What an antibody Fv needs at the surface of a DUF5625 protein

The target is a DUF5625 domain-containing protein from Morganellaceae: MKVLQAHERFKNWRNIIIFMSCTLLMACSKYIDIYKPIDVSKSGQSVKFDFEISKEGNYQFALLFDTGDDYDEMKRRFKLFGSIYESGVKSPVSLRLVRNGQIFFDEKINAGGYGWGRAFYYGEKFINTAAREIKTLELPPGGYSAVITTLEDVPAFNGIESFVEFTYYDPKI

The starting Fv, numbered sequentially along each chain: VH: EVQLQQSGAELVKPGASVKLSCTASGFTSTYYSIHWVKQRPEKGLEWIGRIYLGSGSTKYDPKFQDKATITADTSSNTAYLQLSSLTSEDTAVYYCAGTYYRVLQYWGQGTTLTVSS VL: DIQMTQSPASLSASVGETVTITCRASGNIFINLAWYQQKQGKSPQLLVYNAFLLNDGVPSRFSGSGSGTQYSLKINSLQPEDFGSYYCQHDYSSGATFGGGTKLEIK

Predicted complex (target, then binder):
């Protein structure tokens, strides 16, 4: 009881810390670019964030994996991430969206498949990533709360820095 | 299996307009894009622009901004390339290419456009 | 806008040789680079995406490499069916997306 209760409080406290450490970003739909670190190698890891959609459109949740900058390591990591036709090592997650206080989307997703290149600054660090889709959704205007939670341990991703990305989905090409 | 079928060859006079078509089959979602690519005789590939079928969103290479208009009919999975104020420099093969991603996975057979007096 | 410079413009080689084609971007494209093969009279076909991932059905004698602004396509042990034109393309930013092409001819 006490050990289990301490573990449950520690797990909840970690989720609260992850939530509290996340920057709450209020952005226009066209310029939403949200990045939250997550350890996809461990089950029970969560990120939570709020956003507002003012213009209906297509929006994407993605997992981003640091590719490293060594070519042989990049090749190894892309085999883990998969290709257009091969899903690679899956990243099981849940995605829950609450829109205006009501569940809008709540599914378990076995994220895998083709990654594309994505680079961004996180703090002062410039990070090259391979991005893979979690879900692309048409989102009507409203206030949203999103929670993404890892569902399984995936040891293949140990030591690979990873992020959840949420963006307006209108790729340049 | 994804396939792209393009409309037949066109012979048109300078100053006219033309509308080329590209009908897609085998895509399992409406979140794919159709791209248009120009290839003049003995020249390389030039990207014209693209349309996303789900949203109707378009993007163009700046040098085609005033030449080309890309539209789509999502009910028939058909994209169109309209070219205006045709000149001899518009004589080319025009390819459509379709993809769920940013790379051009699937290509149509090409449509030859000849602009001649 | 990012410009692609592809070299060489043409290349002669014999069956069995190894060749390398290069593309340089005027700015970082972060491995968002594809390679296409176009055989005479045919539509282009995707060979490589994300700089080094082979499309399905592409023989392993093809390989892509690079990062930042410098990218290469290598063809080991050329076969008769490999002759044709090759194009790189970035999908990172606006502007001209294709390199000028490389025509690979039998020596």
């Amino acid at each position: 009881m006490k050990v289990l209760q301490a573990h449950e409080r520690f797990k909840n406290w970690r989720n609260i810390i992850i939530f509290m450490s996340c920057t709450l970003l209020m952005a226009c739909s066209k310029y939403i670019d949200i990045y939250k670190p997550i350890d996809v190698s461990k089950s029970g890891q969560s990120v939570k964030f709020d956003f507002e959609i003012s213009k209906e459109g297509n929006y994407q949740f993605a997992l981003l994996f640091d590719t490293g900058d060594d070519y042989d390591e990049m090749k190894r990591r892309f085999k883990l991430f998969g290709s257009i036709y091969e899903s690679g090592v899956k990243s099981p997650v849940s995605l829950r969206l609450v829109r205006n206080g009501q569940i809008f989307f709540d599914e378990k997703i076995n994220a895998g498949g083709y990654g594309w290149g994505r680079a961004f600054y996180y703090g002062e660090k410039f990070i090259n990533t391979a991005a893979r889709e979690i879900k692309t959704l048409e989102l009507p205007p409203g206030g949203y709360s999103a929670v993404i939670t890892t569902l399984e341990d995936v040891p293949a991703f140990n030591g690979i820095e990873s992020f959840v990305e949420f963006t307006y989905y209108d790729p340049k090409i | 299996e994804v396939q792209l079928q393009q409309s037949g060859a066109e012979l048109v006079k300078p100053g006219a307009s033309v509308k080329l078509s590209c009908t897609a089959s085998g895509f399992t979602s409406t979140y794919y894009s159709i791209h248009w690519v120009k290839q003049r005789p003995e020249k390389g590939l030039e990207w014209i622009g693209r349309i996303y079928l789900g949203s109707g969103s378009t993007k163009y290479d700046p040098k085609f901004q005033d030449k080309a208009t890309i539209t789509a009919d999502t009910s028939s999975n058909t994209a169109y390339l309209q070219l205006s104020s045709l000149t001899s420099e518009d004589t080319a093969v025009y390819y459509c290419a379709g993809t769920y991603y940013r790379v051009l996975q699937y290509w149509g057979q090409g449509t030859t456009l000849t602009v001649s007096s | 806008d990012i410009q692609m410079t592809q070299s060489p413009a043409s290349l002669s080689a014999s069956v069995g040789e190894t060749v390398t084609i290069t593309c340089r971007a005027s700015g970082n494209i972060f491995i968002n680079l594809a390679w296409y093969q176009q055989k005479q009279g045919k539509s282009p076909q995707l060979l490589v995406y994300n700089a080094f991932l082979l499309n399905d059905g592409v023989p392993s004698r093809f390989s892509g490499s690079g990062s930042g602004t410098q990218y290469s396509l290598k063809i080991n042990s050329l076969q008769p069916e490999d002759f044709g034109s090759y194009y790189c393309q970035h999908d990172y930013s606006s502007g001209a997306t294709f390199g000028g092409g490389t025509k690979l001819e039998i020596k």

All structures and binding effects here come from a model, and none is an experimental observation.

Mutant 1. Heavy-chain H35Y reduces predicted binding relative to the starting design, which remains the incumbent, or best design so far. In CDR-H1, heavy-chain H35 rests against target I173. The mutant cannot be placed reliably, so one can only infer that the larger tyrosine fits this spot poorly.

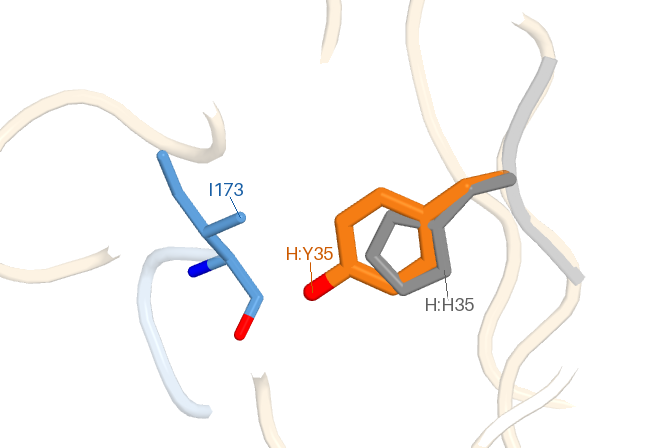
Heavy-chain H35Y beside target I173, with the old side chain gray, the new one orange and the target blue. In every panel, a dashed line is a polar contact in that particular model; the text goes by what most predictions agree on, which may be fewer bonds.

Mutant 2. Light-chain N32E improves predicted binding and becomes the incumbent. The CDR-L1 asparagine hydrogen-bonds to the backbone of target G117, whereas the glutamate only grazes target W116, G117 and R118. The pose shifts, trading some contacts for others, including heavy-chain Y100 against target Y114. A negative charge near target R118 may help, though local contacts alone do not explain the gain.

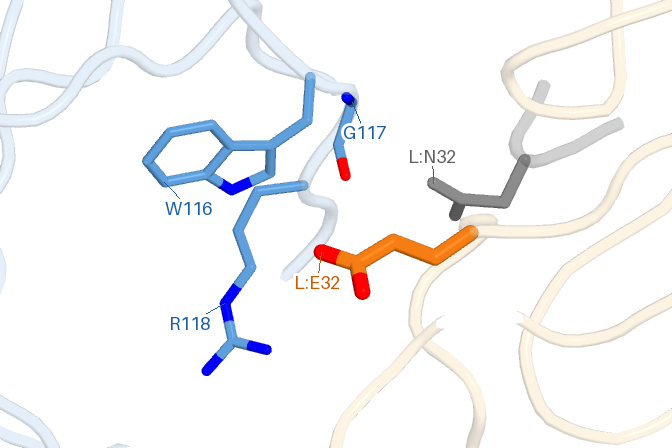
Light-chain N32E with target W116, G117 and R118.

Mutant 3. Heavy-chain Y31N + light-chain I31F scores below the incumbent and is dropped. Heavy-chain position 31 has no lasting target contact with either residue. In CDR-L1, light-chain I31 lies along target G117, R118 and A119, while the phenylalanine meets target N128 in a shifted pose. The ring is the likelier culprit, but this pair cannot settle the matter.

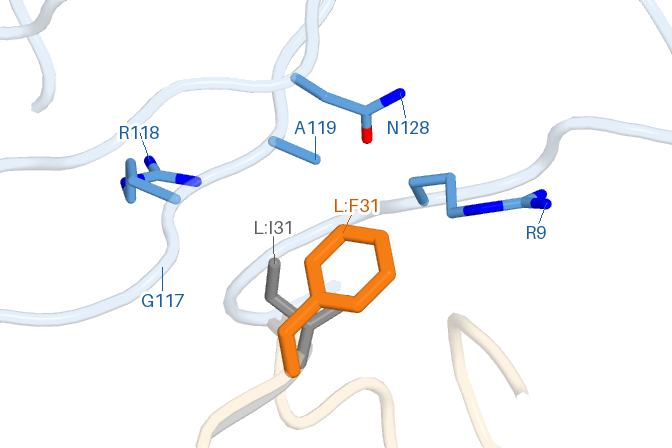
Light-chain I31F with target G117, R118, A119 and N128.

Mutant 4. Light-chain L53T + N55D is predicted to diminish binding sharply. In the incumbent's CDR-L2, light-chain L53 sits against target Y71, K75 and F78, and light-chain N55 hydrogen-bonds to target Y85. The mutant has no dependable pose. Threonine offers that helix less nonpolar surface, and aspartate replaces a neutral amide with a charge, so either could be responsible.

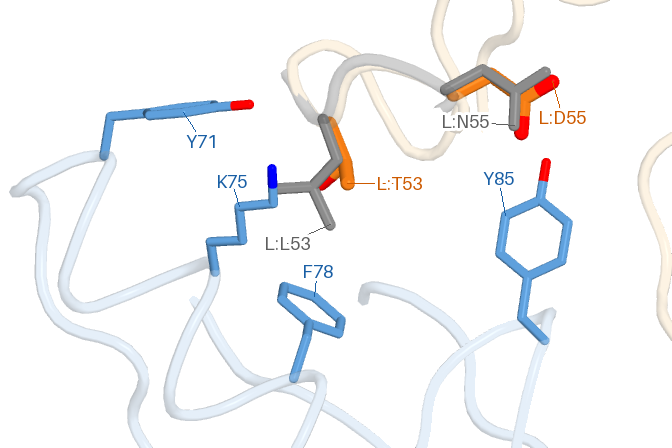
Light-chain L53T + N55D with target Y71, K75, F78 and Y85.

Mutant 5. Light-chain I31F, on its own, is predicted to be very damaging. The isoleucine's fit along target G117 to A119 gives way to an uncertain pose, suggesting that a rigid ring is too bulky here. The contacts do not reveal why the same edit costs less alongside heavy-chain Y31N.

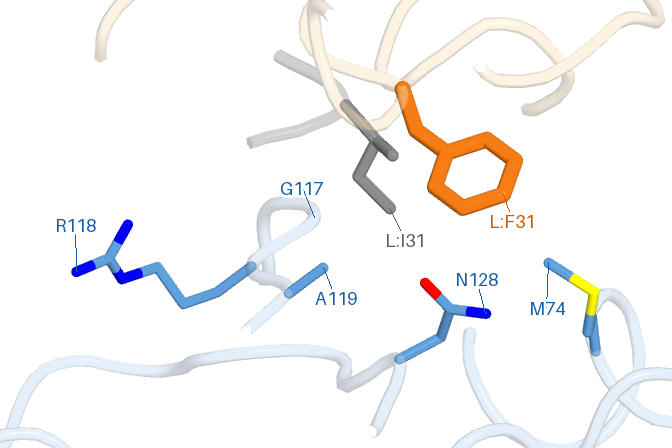
Light-chain I31F with target M74, G117, R118, A119 and N128.

Mutant 6. Heavy-chain R50K + light-chain L53P is far less likely to bind, by the model, and yields no trustworthy pose. Heavy-chain R50, in CDR-H2, only brushes target K172 and I173 in the incumbent, and lysine preserves its charge. Proline removes the leucine that meets the target helix and may distort CDR-L2, but neither edit is tested alone.

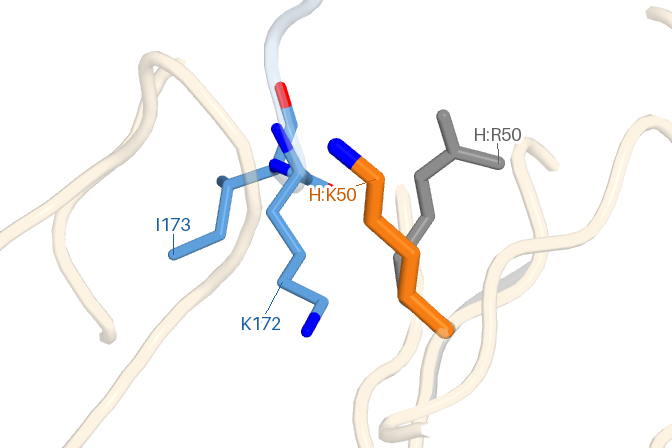
Heavy-chain R50K with target K172 and I173.

Mutant 7. With light-chain S93E, predicted binding is greatly reduced. This CDR-L3 serine lies at the fringe of target D170, P171 and K172, and the mutant's placement is unresolved. A longer, acidic side chain may crowd this loop or be repelled by target D170, despite the neighboring lysine.

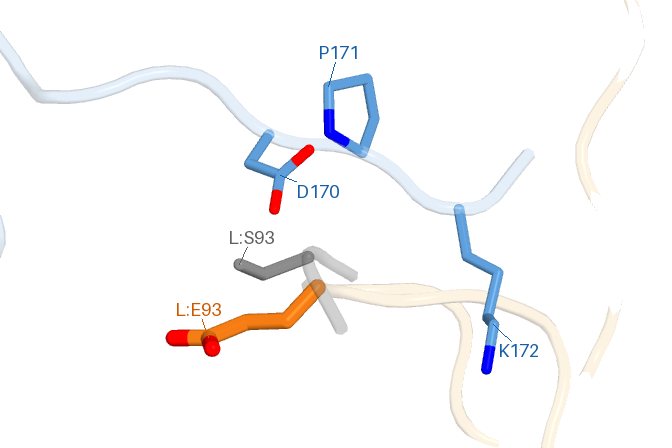
Light-chain S93E with target D170, P171 and K172.

Mutant 8. Heavy-chain R102Q scores far below the incumbent. The CDR-H3 arginine lies against target W116 and I173, and with glutamine the model finds no convincing pose. Arginine's long chain and flat, charged tip suit a tryptophan neighbor, which the shorter, neutral glutamine probably matches less well.

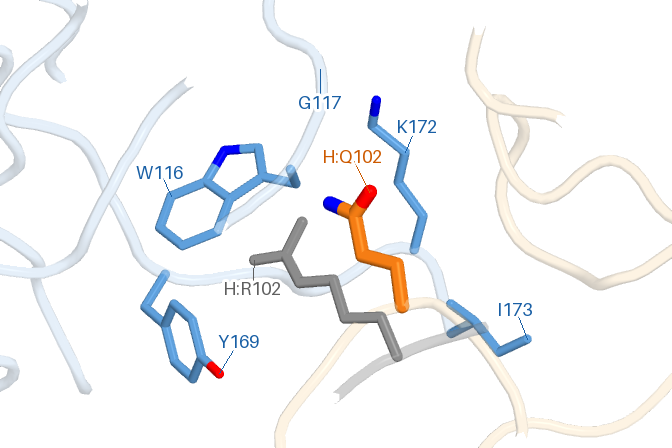
Heavy-chain R102Q with target W116, G117, Y169, K172 and I173.

Mutant 9. Light-chain Y49K + F52Y is predicted to be strongly damaging. Light-chain Y49, a framework residue, covers target I84 and Y85, while light-chain F52 in CDR-L2 touches target M74. No reliable pose emerges. Both edits make a greasy contact more polar, which plausibly hurts, though their shares cannot be separated.

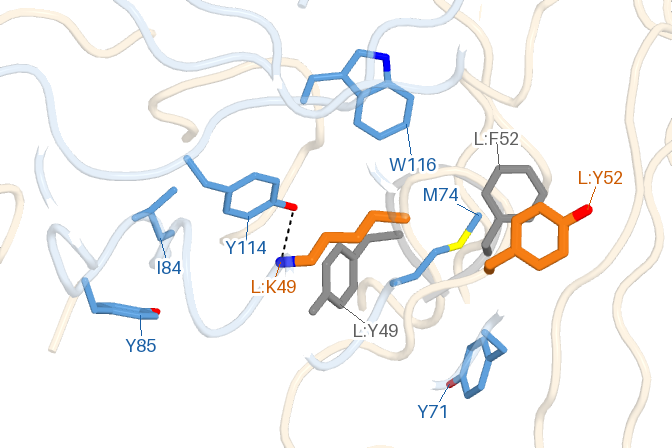
Light-chain Y49K + F52Y with target Y71, M74, I84, Y85, Y114 and W116.

Mutant 10. Light-chain F30G + L53F is predicted to boost binding greatly and becomes the incumbent. In CDR-L1, light-chain F30 leans on target R118, whereas glycine just skims target A119, F126 and N128. Light-chain F53 keeps the leucine's partners, target Y71, K75 and F78, and adds target M74. The pose shifts, and heavy-chain R50 gains a salt bridge to target D170, although heavy-chain D61 loses one to target K172. Less bulk in one loop and fuller helix coverage by the other may both contribute, so the credit belongs to the pair.

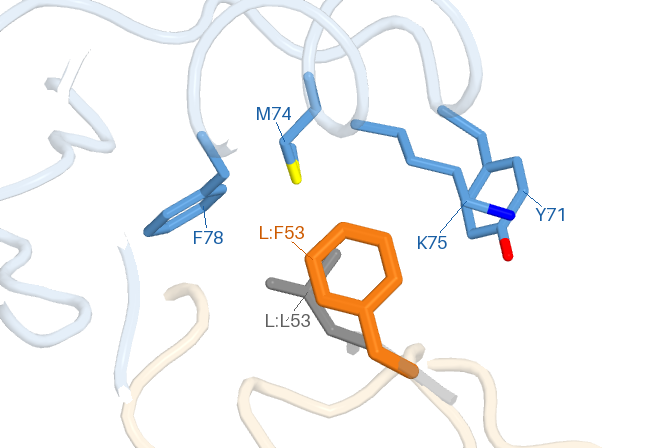
Light-chain L53F with target Y71, M74, K75 and F78.

Mutant 11. Heavy-chain R102Q, now on the new incumbent, reduces predicted binding severely. Glutamine retains the arginine's contacts with target W116 and I173 and adds target P171. Elsewhere some contacts form and others go, including heavy-chain W47 against target K172. Touching the same residues appears insufficient without arginine's charge or shape.

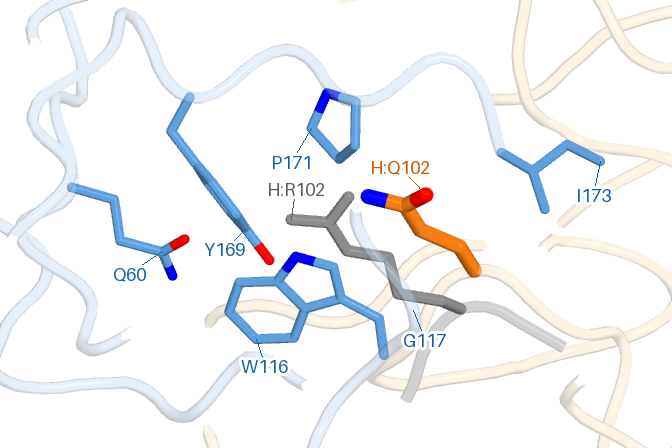
Heavy-chain R102Q with target Q60, W116, G117, Y169, P171 and I173.

Mutant 12. Heavy-chain R102Q + light-chain A96V scores well below the incumbent, by a large margin. Glutamine still meets target W116 and I173 and now hydrogen-bonds to the backbone of target G117. In CDR-L3, the alanine is only just in reach of target K172, while valine presses on target I173. These additions do not appear to make up for the missing arginine, and valine's own effect is unknown.

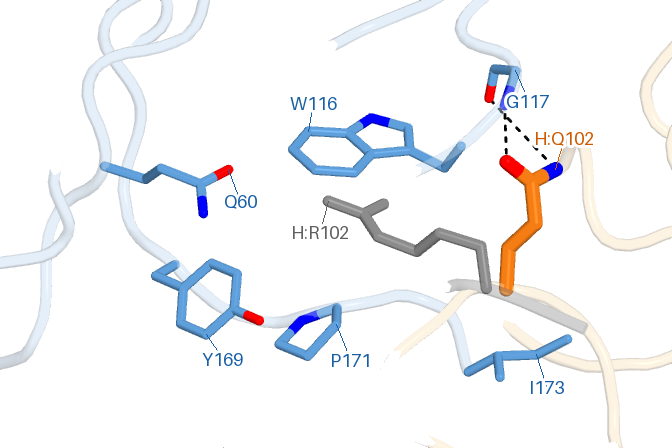
Heavy-chain R102Q with target Q60, W116, G117, Y169, P171 and I173.

Mutant 13. Heavy-chain R102S is much less likely to bind, by the model. Serine keeps contact with target I173 but loses target W116, and heavy-chain K59 lets go of target D170. Both neutral replacements fare badly, which points to a need for arginine's reach, its charge or both.

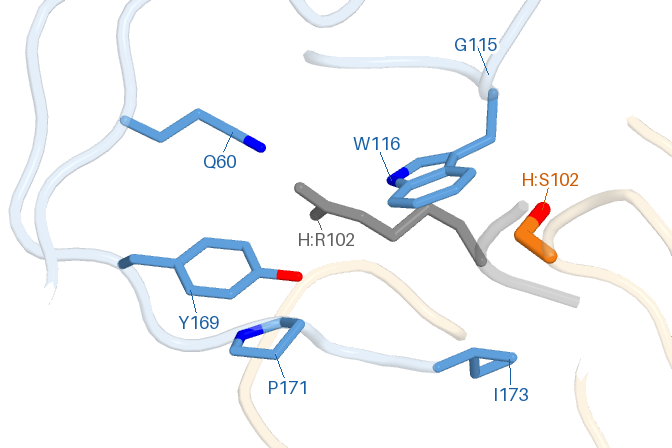
Heavy-chain R102S with target Q60, G115, W116, Y169, P171 and I173.

Mutant 14. Light-chain S94Q is predicted to be advantageous and takes over as the incumbent. The CDR-L3 serine scarcely reaches target K172. Glutamine hydrogen-bonds to the backbone of target Y168 and D170, rests on target P171, and forms a backbone-to-backbone hydrogen bond with target K172. Light-chain N28 also gains a hydrogen bond to target Y121. A long, neutral amide seems well matched to this exposed backbone.

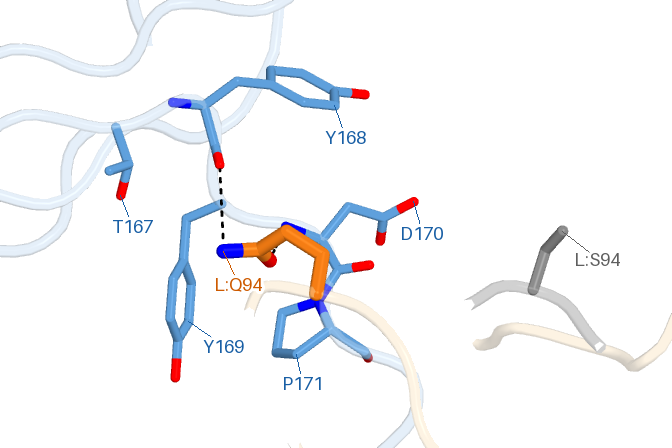
Light-chain S94Q with target T167, Y168, Y169, D170 and P171.

Mutant 15. Heavy-chain Y52F leaves predicted binding essentially unchanged, and the incumbent stays. The CDR-H2 tyrosine makes only glancing contact with target Y169 and P171, while phenylalanine settles against target Y169. The hydroxyl appears dispensable, but removing it brings no clear benefit.

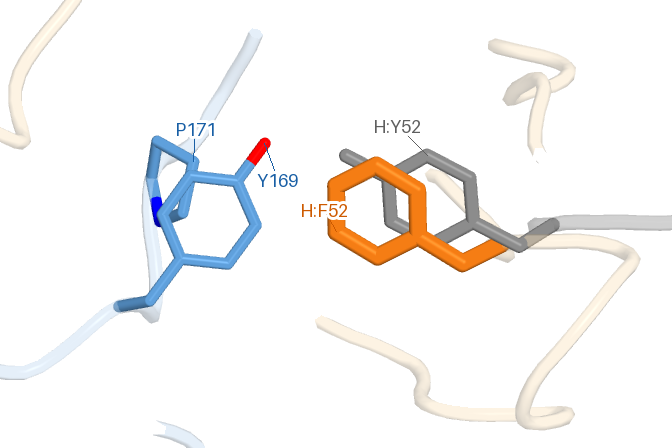
Heavy-chain Y52F with target Y169 and P171.

Mutant 16. Light-chain G30V is predicted to diminish binding steeply. The glycine passes lightly by target A119, F126 and N128, and the valine mutant cannot be positioned with confidence. Phenylalanine is accommodated here in earlier poses, so size alone may not be the issue: branched valine may crowd the present pose or disfavor a loop shape that glycine allows.

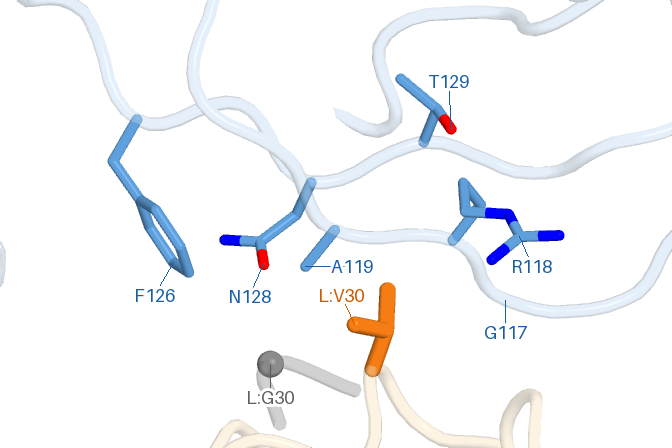
Light-chain G30V with target G117, R118, A119, F126, N128 and T129.

The best design overall is mutant 14, which carries light-chain F30G + N32E + L53F + S94Q and scores far above the start, with a confidently predicted interface.

Its sequence: VH: EVQLQQSGAELVKPGASVKLSCTASGFTSTYYSIHWVKQRPEKGLEWIGRIYLGSGSTKYDPKFQDKATITADTSSNTAYLQLSSLTSEDTAVYYCAGTYYRVLQYWGQGTTLTVSS VL: DIQMTQSPASLSASVGETVTITCRASGNIGIELAWYQQKQGKSPQLLVYNAFFLNDGVPSRFSGSGSGTQYSLKINSLQPEDFGSYYCQHDYSQGATFGGGTKLEIK

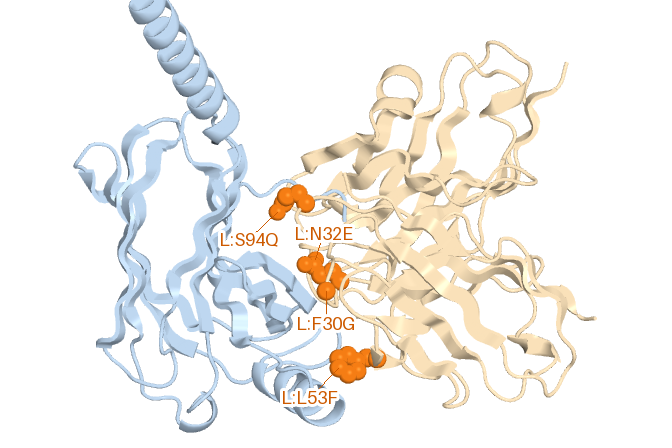
The whole final complex, with the target pale blue, the binder pale orange and the side chains that differ from the start as orange spheres.

The predictions favor nonpolar cover for the target helix bearing Y71, M74, K75 and F78, supplied by light-chain F52 and F53. Beside it, target I84 and Y85 take the ring of light-chain Y49, and light-chain N55 hydrogen-bonds to target Y85. Along target W116 to A119, they favor arginine at heavy-chain 102, isoleucine at light-chain 31, glycine at light-chain 30 and glutamate at light-chain 32, which in the final model forms a salt bridge with target R118.

At target Y168 to I173, the favored design offers light-chain Q94 to the backbone, basic heavy-chain R50 and K59 to target D170, and acidic heavy-chain D61 to target K172. The predictions argue against glutamine or serine at heavy-chain 102, tyrosine at heavy-chain 35, and valine, phenylalanine or glutamate at light-chain 30, 31 and 93, respectively. They also disfavor making the helix-facing side of CDR-L2 more polar, though that evidence comes only from paired edits.